Engineer: The target is an ArnR1-like winged helix-turn-helix domain-containing protein from Thermoprotei: MDKRSNSISIDLNVIFRILDVISDQQPHIVNEITAKAGLSKATAVKYIPLLELLGLVEIRGRKPKRVLITEKGLRIYTEMLKLYGLLGIQVP

The starting binder is a nanobody: QVKLEESGGGSVQTGGSLRLTCAASGRTSSIGYVGWFRQAPGKEREFVSGIYLRVGLTGYADSVKGRFTISRDNAKNTVDLQMNSLKPEDTAIYYCAAARRGVFAKRAGDFEYWGQGTQVTVSS

A model of the two together, with the target as the first chain:
Amino acid sequence: MDKRSNSISIDLNVIFRILDVISDQQPHIVNEITAKAGLSKATAVKYIPLLELLGLVEIRGRKPKRVLITEKGLRIYTEMLKLYGLLGIQVP
Amino acid sequence: QVKLEESGGGSVQTGGSLRLTCAASGRTSSIGYVGWFRQAPGKEREFVSGIYLRVGLTGYADSVKGRFTISRDNAKNTVDLQMNSLKPEDTAIYYCAAARRGVFAKRAGDFEYWGQGTQVTVSS
């Protein structure tokens, strides 16, 4: 059986925590997102490009890179709020 | 470091309307969700309505759905509760409460900041 080195485990709570930080629709630098979302640097380096690939964020500039939530990102964030609200649970 | 102040309470007759305002001051950028709770004499504090400030998603207790409308003004840092078709059972002290971003709250214990409350009295 082939190794599944291409398999990626996606934590939806990490996606939510990033989208929550940037849900004010303002540009955010990566270090700010990492700190406010309570993420390791390794996690942020993994997930922010994934969110761009999925169309949930837009990355602008280089020094520093600025992350901005897209309209799709806001729709996904809102659906996650609805889901968590229905479940009645907290997401750290 | 966040202060909430309610206003707009008072007395009205059954069928009347009132508009409550919750004004937030201080370090409000950390607030993601504002809720209204109410407490009648001898009863526990209960959820009335809430709004997610950044996307405007709202929720209502079944007992007020269709009669109450929550809204926000992010420029003024206010959240309003428009209360229409008021009934005597709506009589209570109404509290504004706020939770940090990422908290999904309907229970009073989920909220970190509270106003002092404003009395609403609905006479028959």

Where do they meet?

Analyst: On a largely helical target surface, comprising a mostly polar stretch from D20 to D24, a nonpolar patch around F16, Y77, L81 and Y84, and a loop from G88 to V91. The binder reaches it with CDR2 and CDR3. Numbering is sequential along each chain, with no antibody scheme. Nothing here is measured; all structures and outcomes are predicted.

Engineer: Each trial modifies the best design so far, the parent. Binder L57, in CDR2, rests against target L81 and K82. In which direction does L57->F push binding?

Analyst: Sharply downward, by prediction. No reliable bound arrangement emerges, so a poor fit for the larger, rigid ring is only an inference.

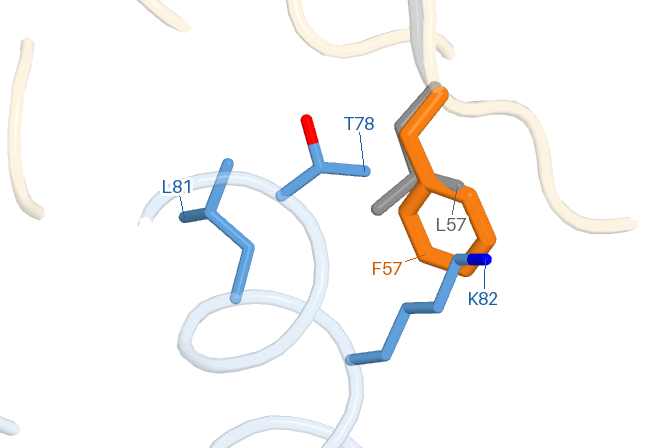
Binder L57->F beside target T78, L81 and K82, with the old side chain gray, the new one orange and target residues blue. Here and below, any dashes link polar atoms that lie close in one sampled model; the text follows the consensus of the predictions, so the two can differ.

Engineer: Also in CDR2, Y52 touches target L81 and V55 touches target Y77. Binder R54 lies against target S23 and D24, hydrogen-bonding to S23 and the backbone of D20 and V21. What is the expected outcome of Y52->R, R54->G and V55->S together?

Analyst: Probably greatly diminished binding, and the modelled placement is uncertain. Losing both nonpolar surface and hydrogen-bond donors may explain it, but the mutations cannot be separated.

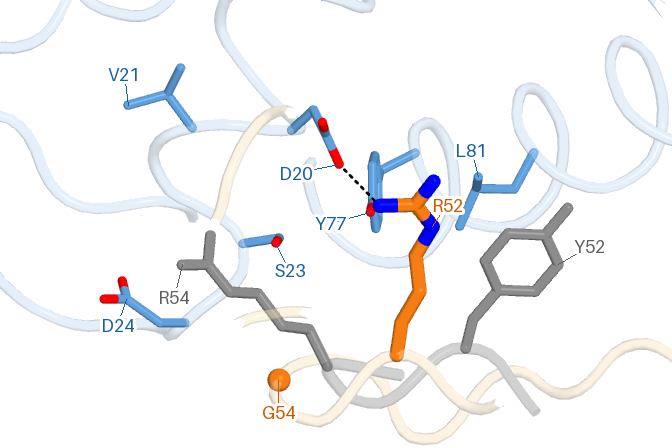
Binder R54->G and Y52->R near target D20, S23, D24 and L81.

Engineer: Should R54->K alone, replacing that hydrogen-bonding arginine, be considered a gain-of-binding variant?

Analyst: No, it is predicted to lose binding heavily, with no dependable pose. Lysine keeps the charge, which suggests that the target's backbone oxygens need arginine's reach and its spread of hydrogen-bond donors.

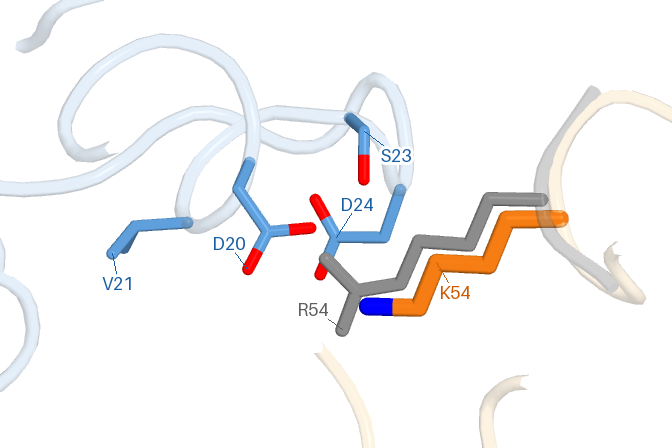
Binder R54->K with target D20, V21, S23 and D24.

Engineer: Is L57->I, at the leucine touching target L81 and K82, expected to increase affinity?

Analyst: No; a large decrease is expected, and the complex is left unresolved. Isoleucine is the same size but branches nearer the backbone, so shape seems to matter.

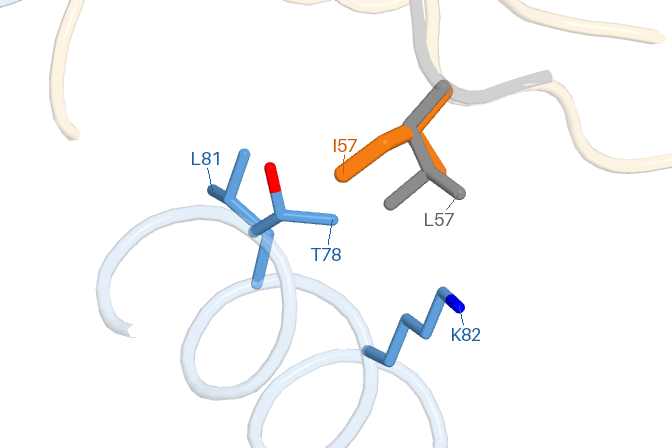
Binder L57->I beside target T78, L81 and K82.

Engineer: Binder V55 meets target Y77, L57 meets L81 and K82, and G102 in CDR3 grazes target F16, D20, Q90 and V91. Would a variant with V55->T, L57->I and G102->T be preferred over the parent?

Analyst: No, the parent is predicted to bind far better. The variant has no trustworthy placement. L57->I alone has a similar effect, so neither threonine can be judged.

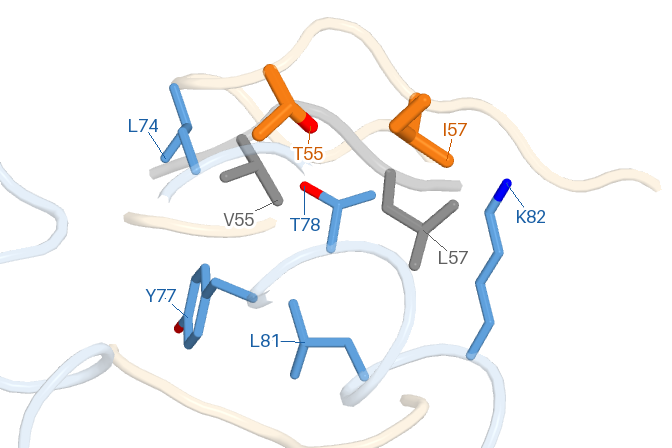
Binder V55->T and L57->I near target Y77, L81 and K82.

Engineer: Binder F104, in CDR3, nestles among target F16, L81, Y84 and V91, and its backbone hydrogen-bonds to Q90. Explain briefly how F104->N changes binding.

Analyst: It erodes predicted binding. Asparagine keeps the Q90 bond and adds one to the backbone of target I89, but the packing disappears. A polar amide probably suits these nonpolar surroundings poorly.

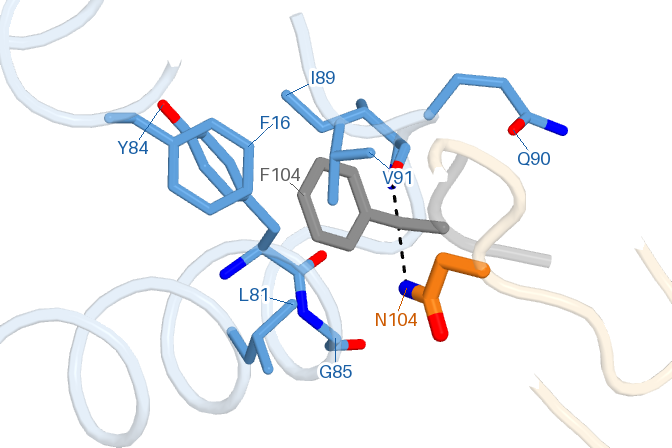
Binder F104->N among target F16, L81, Y84, I89 and Q90.

Engineer: Binder Y52 leans on target L81. Which way does Y52->E push binding?

Analyst: Steeply downward in the prediction, leaving no credible pose. A carboxylate is presumably a poor substitute for an aromatic ring against leucine.

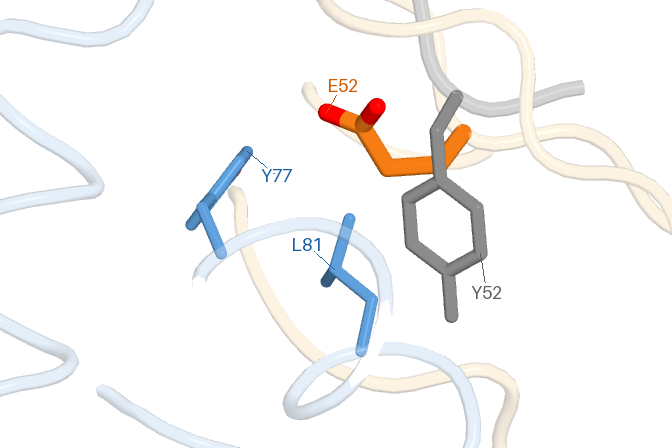
Binder Y52->E beside target Y77 and L81.

Engineer: Binder G32, in CDR1, makes no consistent target contact. What is the expected outcome of G32->R?

Analyst: Probably improved binding, and this becomes the parent. R32 forms a salt bridge with target D20. Binder R101 gives up its salt bridge and hydrogen bond to D20, and R54 loses its bond to target V21. Position 32 may be the better place from which to pair with that acid.

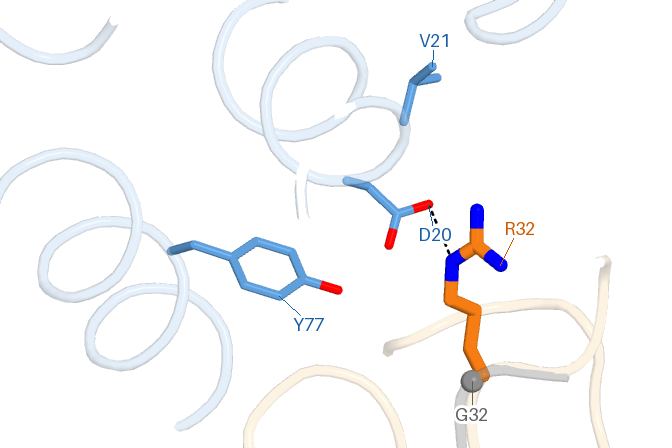
Binder G32->R with target D20, V21 and Y77.

Engineer: In this parent, F104 touches target L81, Y84 and G85. Is F104->I a gain-of-binding variant?

Analyst: Yes, it gains predicted binding and is carried forward. Unlike asparagine, isoleucine stays nonpolar, but it holds no steady contact with the target, so the contacts do not explain the gain.

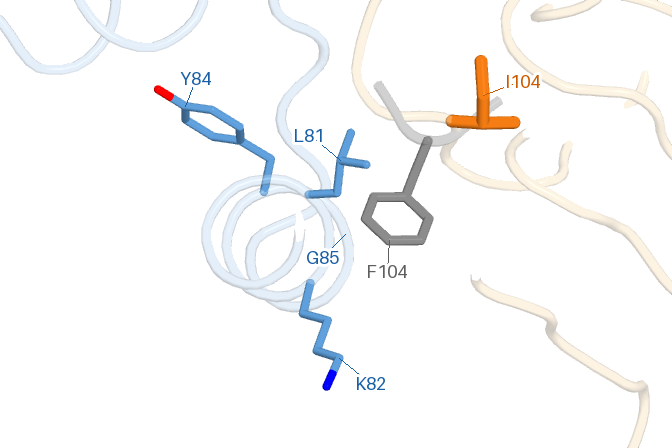
Binder F104->I near target L81, Y84 and G85.

Engineer: Binder R54 still hydrogen-bonds to target S23 and the D20 backbone, and lies along S23 and D24. Is R54->F expected to increase affinity?

Analyst: No; a large decrease is expected. The ring keeps the packing but cannot make those hydrogen bonds. Binder R32 trades its salt bridge for bonds to the backbone of target D20 and V21, and L57 regains target L81. Apparently neither makes up for the lost polar contacts.

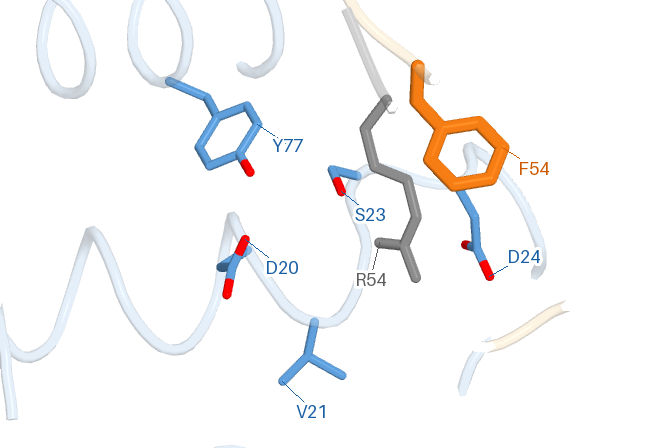
Binder R54->F with target D20, V21, S23 and D24.

Engineer: Binder R32 presses against target D20 and forms the salt bridge. Would R32->F be preferred over the parent?

Analyst: No, the parent's computed binding is far better. Phenylalanine only brushes target D20, S23 and Y77. Binder L57 picks up target L81, but losing the charge pair likely costs more.

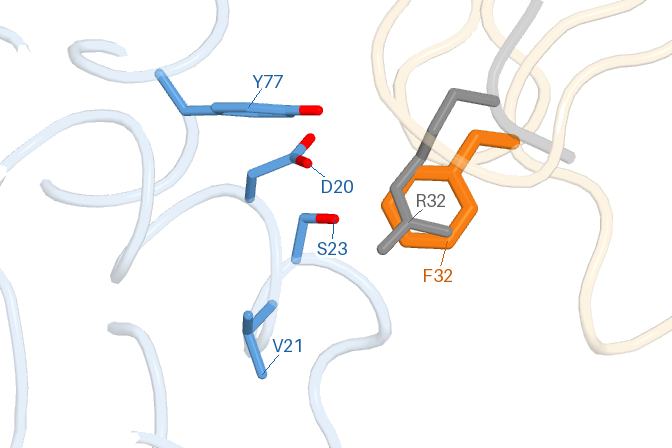
Binder R32->F near target D20, S23 and Y77.

Engineer: The parent's L57 touches only target K82. How does L57->V change binding?

Analyst: It severely erodes predicted binding. Valine still touches K82, so the contacts offer no explanation, though it shares isoleucine's branching near the backbone.

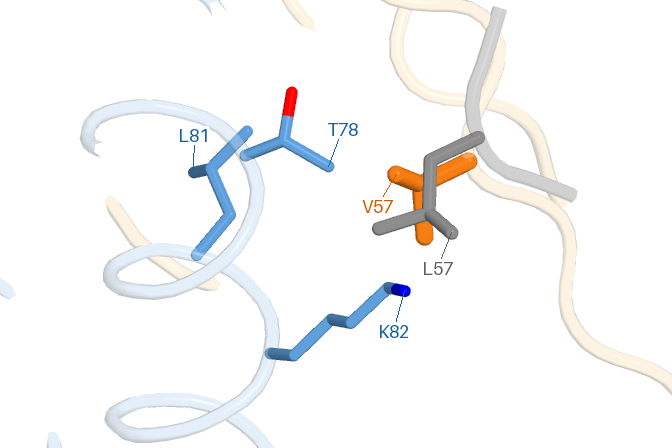
Binder L57->V beside target T78, L81 and K82.

Engineer: Binder Y33 and I104 have no stable target contacts, and G102 just grazes target V91. In which direction do Y33->V, G102->P and I104->F push binding?

Analyst: Upward, by prediction, and all three enter the parent. V33 makes no steady contact. P102 sits against target F16, D20 and L81, while F104 meets F16, L81, Y84, G85 and I89 through V91. Both hydrogen-bond to target Q90 through their backbones. Binder R54 and L57 recover target V21 and L81, respectively. Proline may stiffen CDR3 and seat the ring, but no mutation can be credited alone.

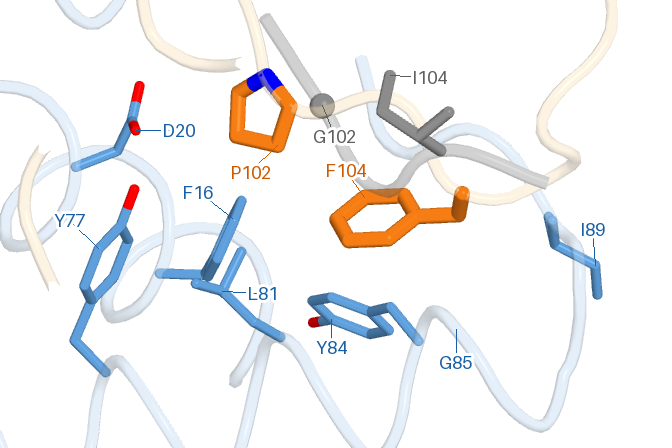
Binder I104->F and G102->P among target F16, D20, L81 and Y84.

Engineer: Binder R101 now rests on target Q90. What is the expected outcome of R101->Y?

Analyst: Probably unchanged binding, so the parent stays. Tyrosine scarcely reaches Q90, suggesting that this side-chain contact contributes little.

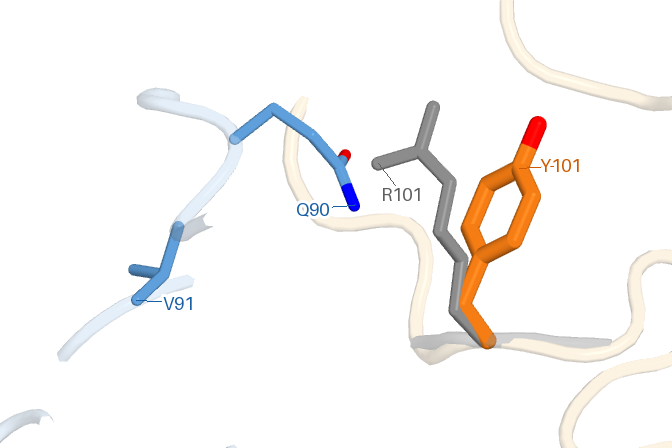
Binder R101->Y beside target Q90 and V91.

Engineer: With binder L57 again against target L81 and K82, should L57->F count as a gain of binding in this parent?

Analyst: No, it is predicted to lose binding. The ring keeps both contacts and adds target T78, but binder R54 loses its bond to the backbone of target V21. The extra bulk may displace CDR2.

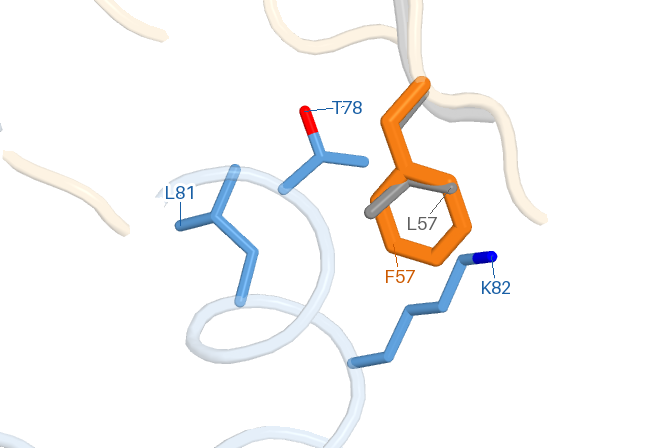
Binder L57->F with target T78, L81 and K82.

Engineer: Binder R54 now bonds to target D20, V21 and S23 and forms a salt bridge with D24. L57 touches target L81 and K82, and P102 meets target F16, D20, L81 and Q90. Are R54->D, L57->F and P102->S together expected to increase affinity?

Analyst: No; a large decrease is expected, without a reliable pose. Aspartate may be repelled by target D20 and D24, but L57->F is already unfavorable and serine's share is unknown.

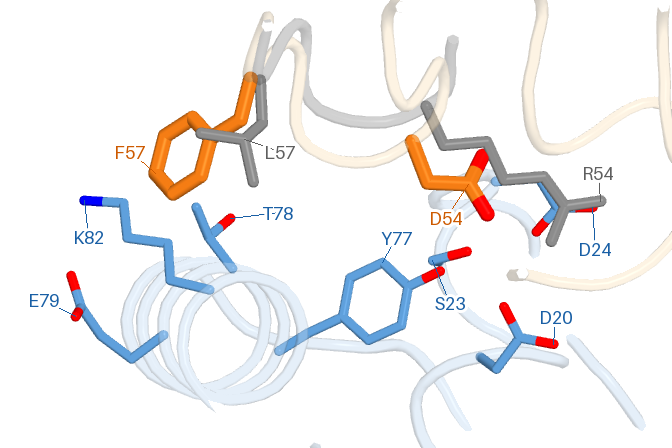
Binder R54->D and L57->F, laid onto the parent's pose, near target D20, D24, T78 and K82.

Engineer: Binder G109, in CDR3, has no lasting target contact. Would G109->S be preferred over the parent?

Analyst: No; neither is predicted to bind better, and glycine stays. Serine also makes no steady contact, probably why it is tolerated.

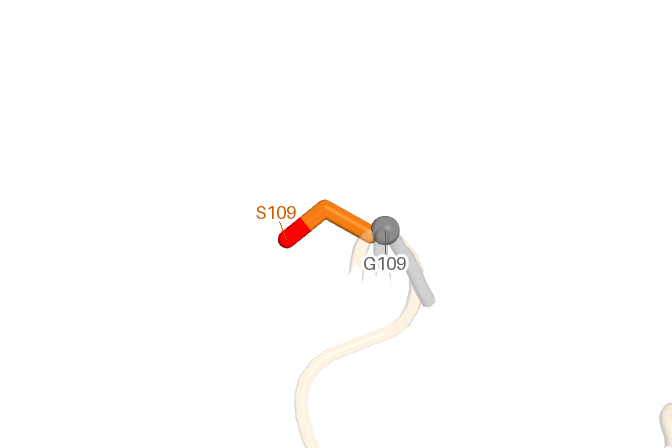
Binder G109->S, with no target residue close enough to draw.

Engineer: Binder L57 touches target L81 and K82, V103 skims target Q90, and F104 spans the nonpolar patch and loop. How do L57->F, V103->A and F104->I together change binding?

Analyst: They greatly erode modelled binding. F57 meets target T78 and K82, A103 has no steady contact, and I104 reaches only target G88, I89 and Q90. Binder P102 loses target L81 and Q90, and R54 loses target V21. Slipping off L81 may be the cause. F104->I helps in an earlier parent, so it cannot simply be blamed.

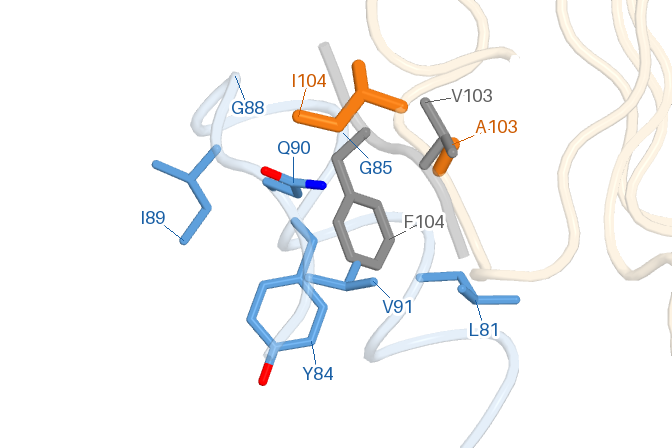
Binder F104->I and V103->A near target L81, G88, I89 and Q90.

Engineer: Binder R101 touches target Q90, while P102 and F104 cover the nonpolar patch and bond to Q90. Which way do R101->L, P102->Y and F104->W push binding?

Analyst: Far downward, by prediction. L101 meets target P92, Y102 keeps target F16 and L81, and W104 touches only target G85. Both Q90 bonds vanish, and binder R54 and L57 lose target V21 and L81. The larger rings may overcrowd the patch, though no mutation is isolated.

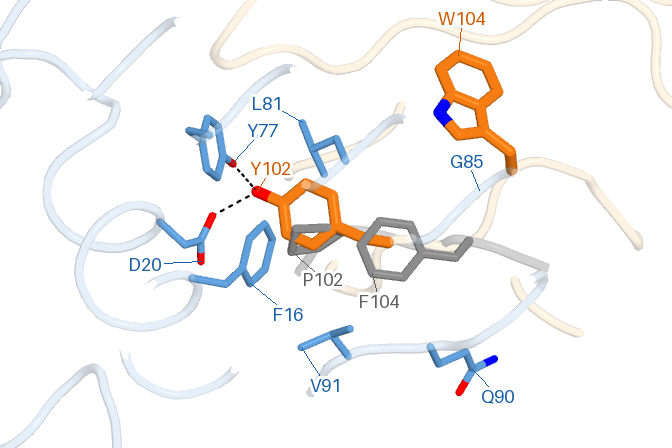
Binder F104->W and P102->Y among target F16, L81, G85 and Q90.

Engineer: Which design is best overall?

Analyst: The one carrying G32->R, Y33->V and G102->P, with F104 restored. It is predicted to bind far better than the start, with a confidently modelled interface.

Its sequence is: QVKLEESGGGSVQTGGSLRLTCAASGRTSSIRVVGWFRQAPGKEREFVSGIYLRVGLTGYADSVKGRFTISRDNAKNTVDLQMNSLKPEDTAIYYCAAARRPVFAKRAGDFEYWGQGTQVTVSS

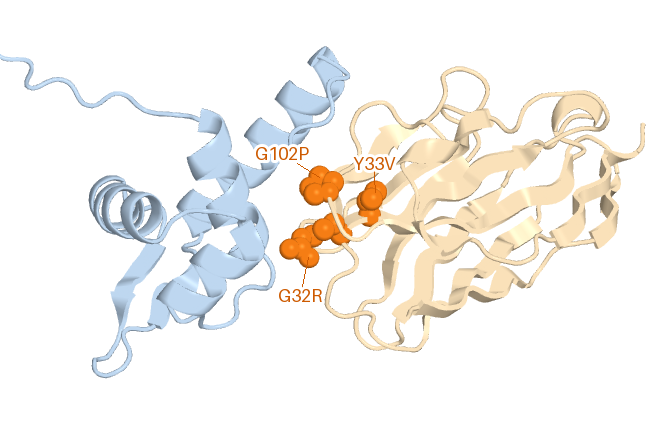
The final complex, with the target pale blue, the binder pale orange and side chains that differ from the start as orange spheres.

Engineer: What does this target want from a binder?

Analyst: The predictions favor two binder arginines at the acidic stretch: R32 pairing with target D20, and R54 pairing with target D24 while hydrogen-bonding to S23 and nearby backbone. Around target L81 they favor closely fitted hydrophobic surface from binder Y52, L57, P102 and F104, with V55 against target Y77. P102 and F104 also bond to target Q90 through their backbones, though their benefit is seen only together and alongside V33.

They disfavor phenylalanine at binder position 32, phenylalanine or even lysine at 54, glutamate at 52, asparagine at 104, and phenylalanine, isoleucine or valine at 57. The variant with larger rings at both 102 and 104 also fares poorly, whereas tyrosine at 101 and serine at 109 are tolerated.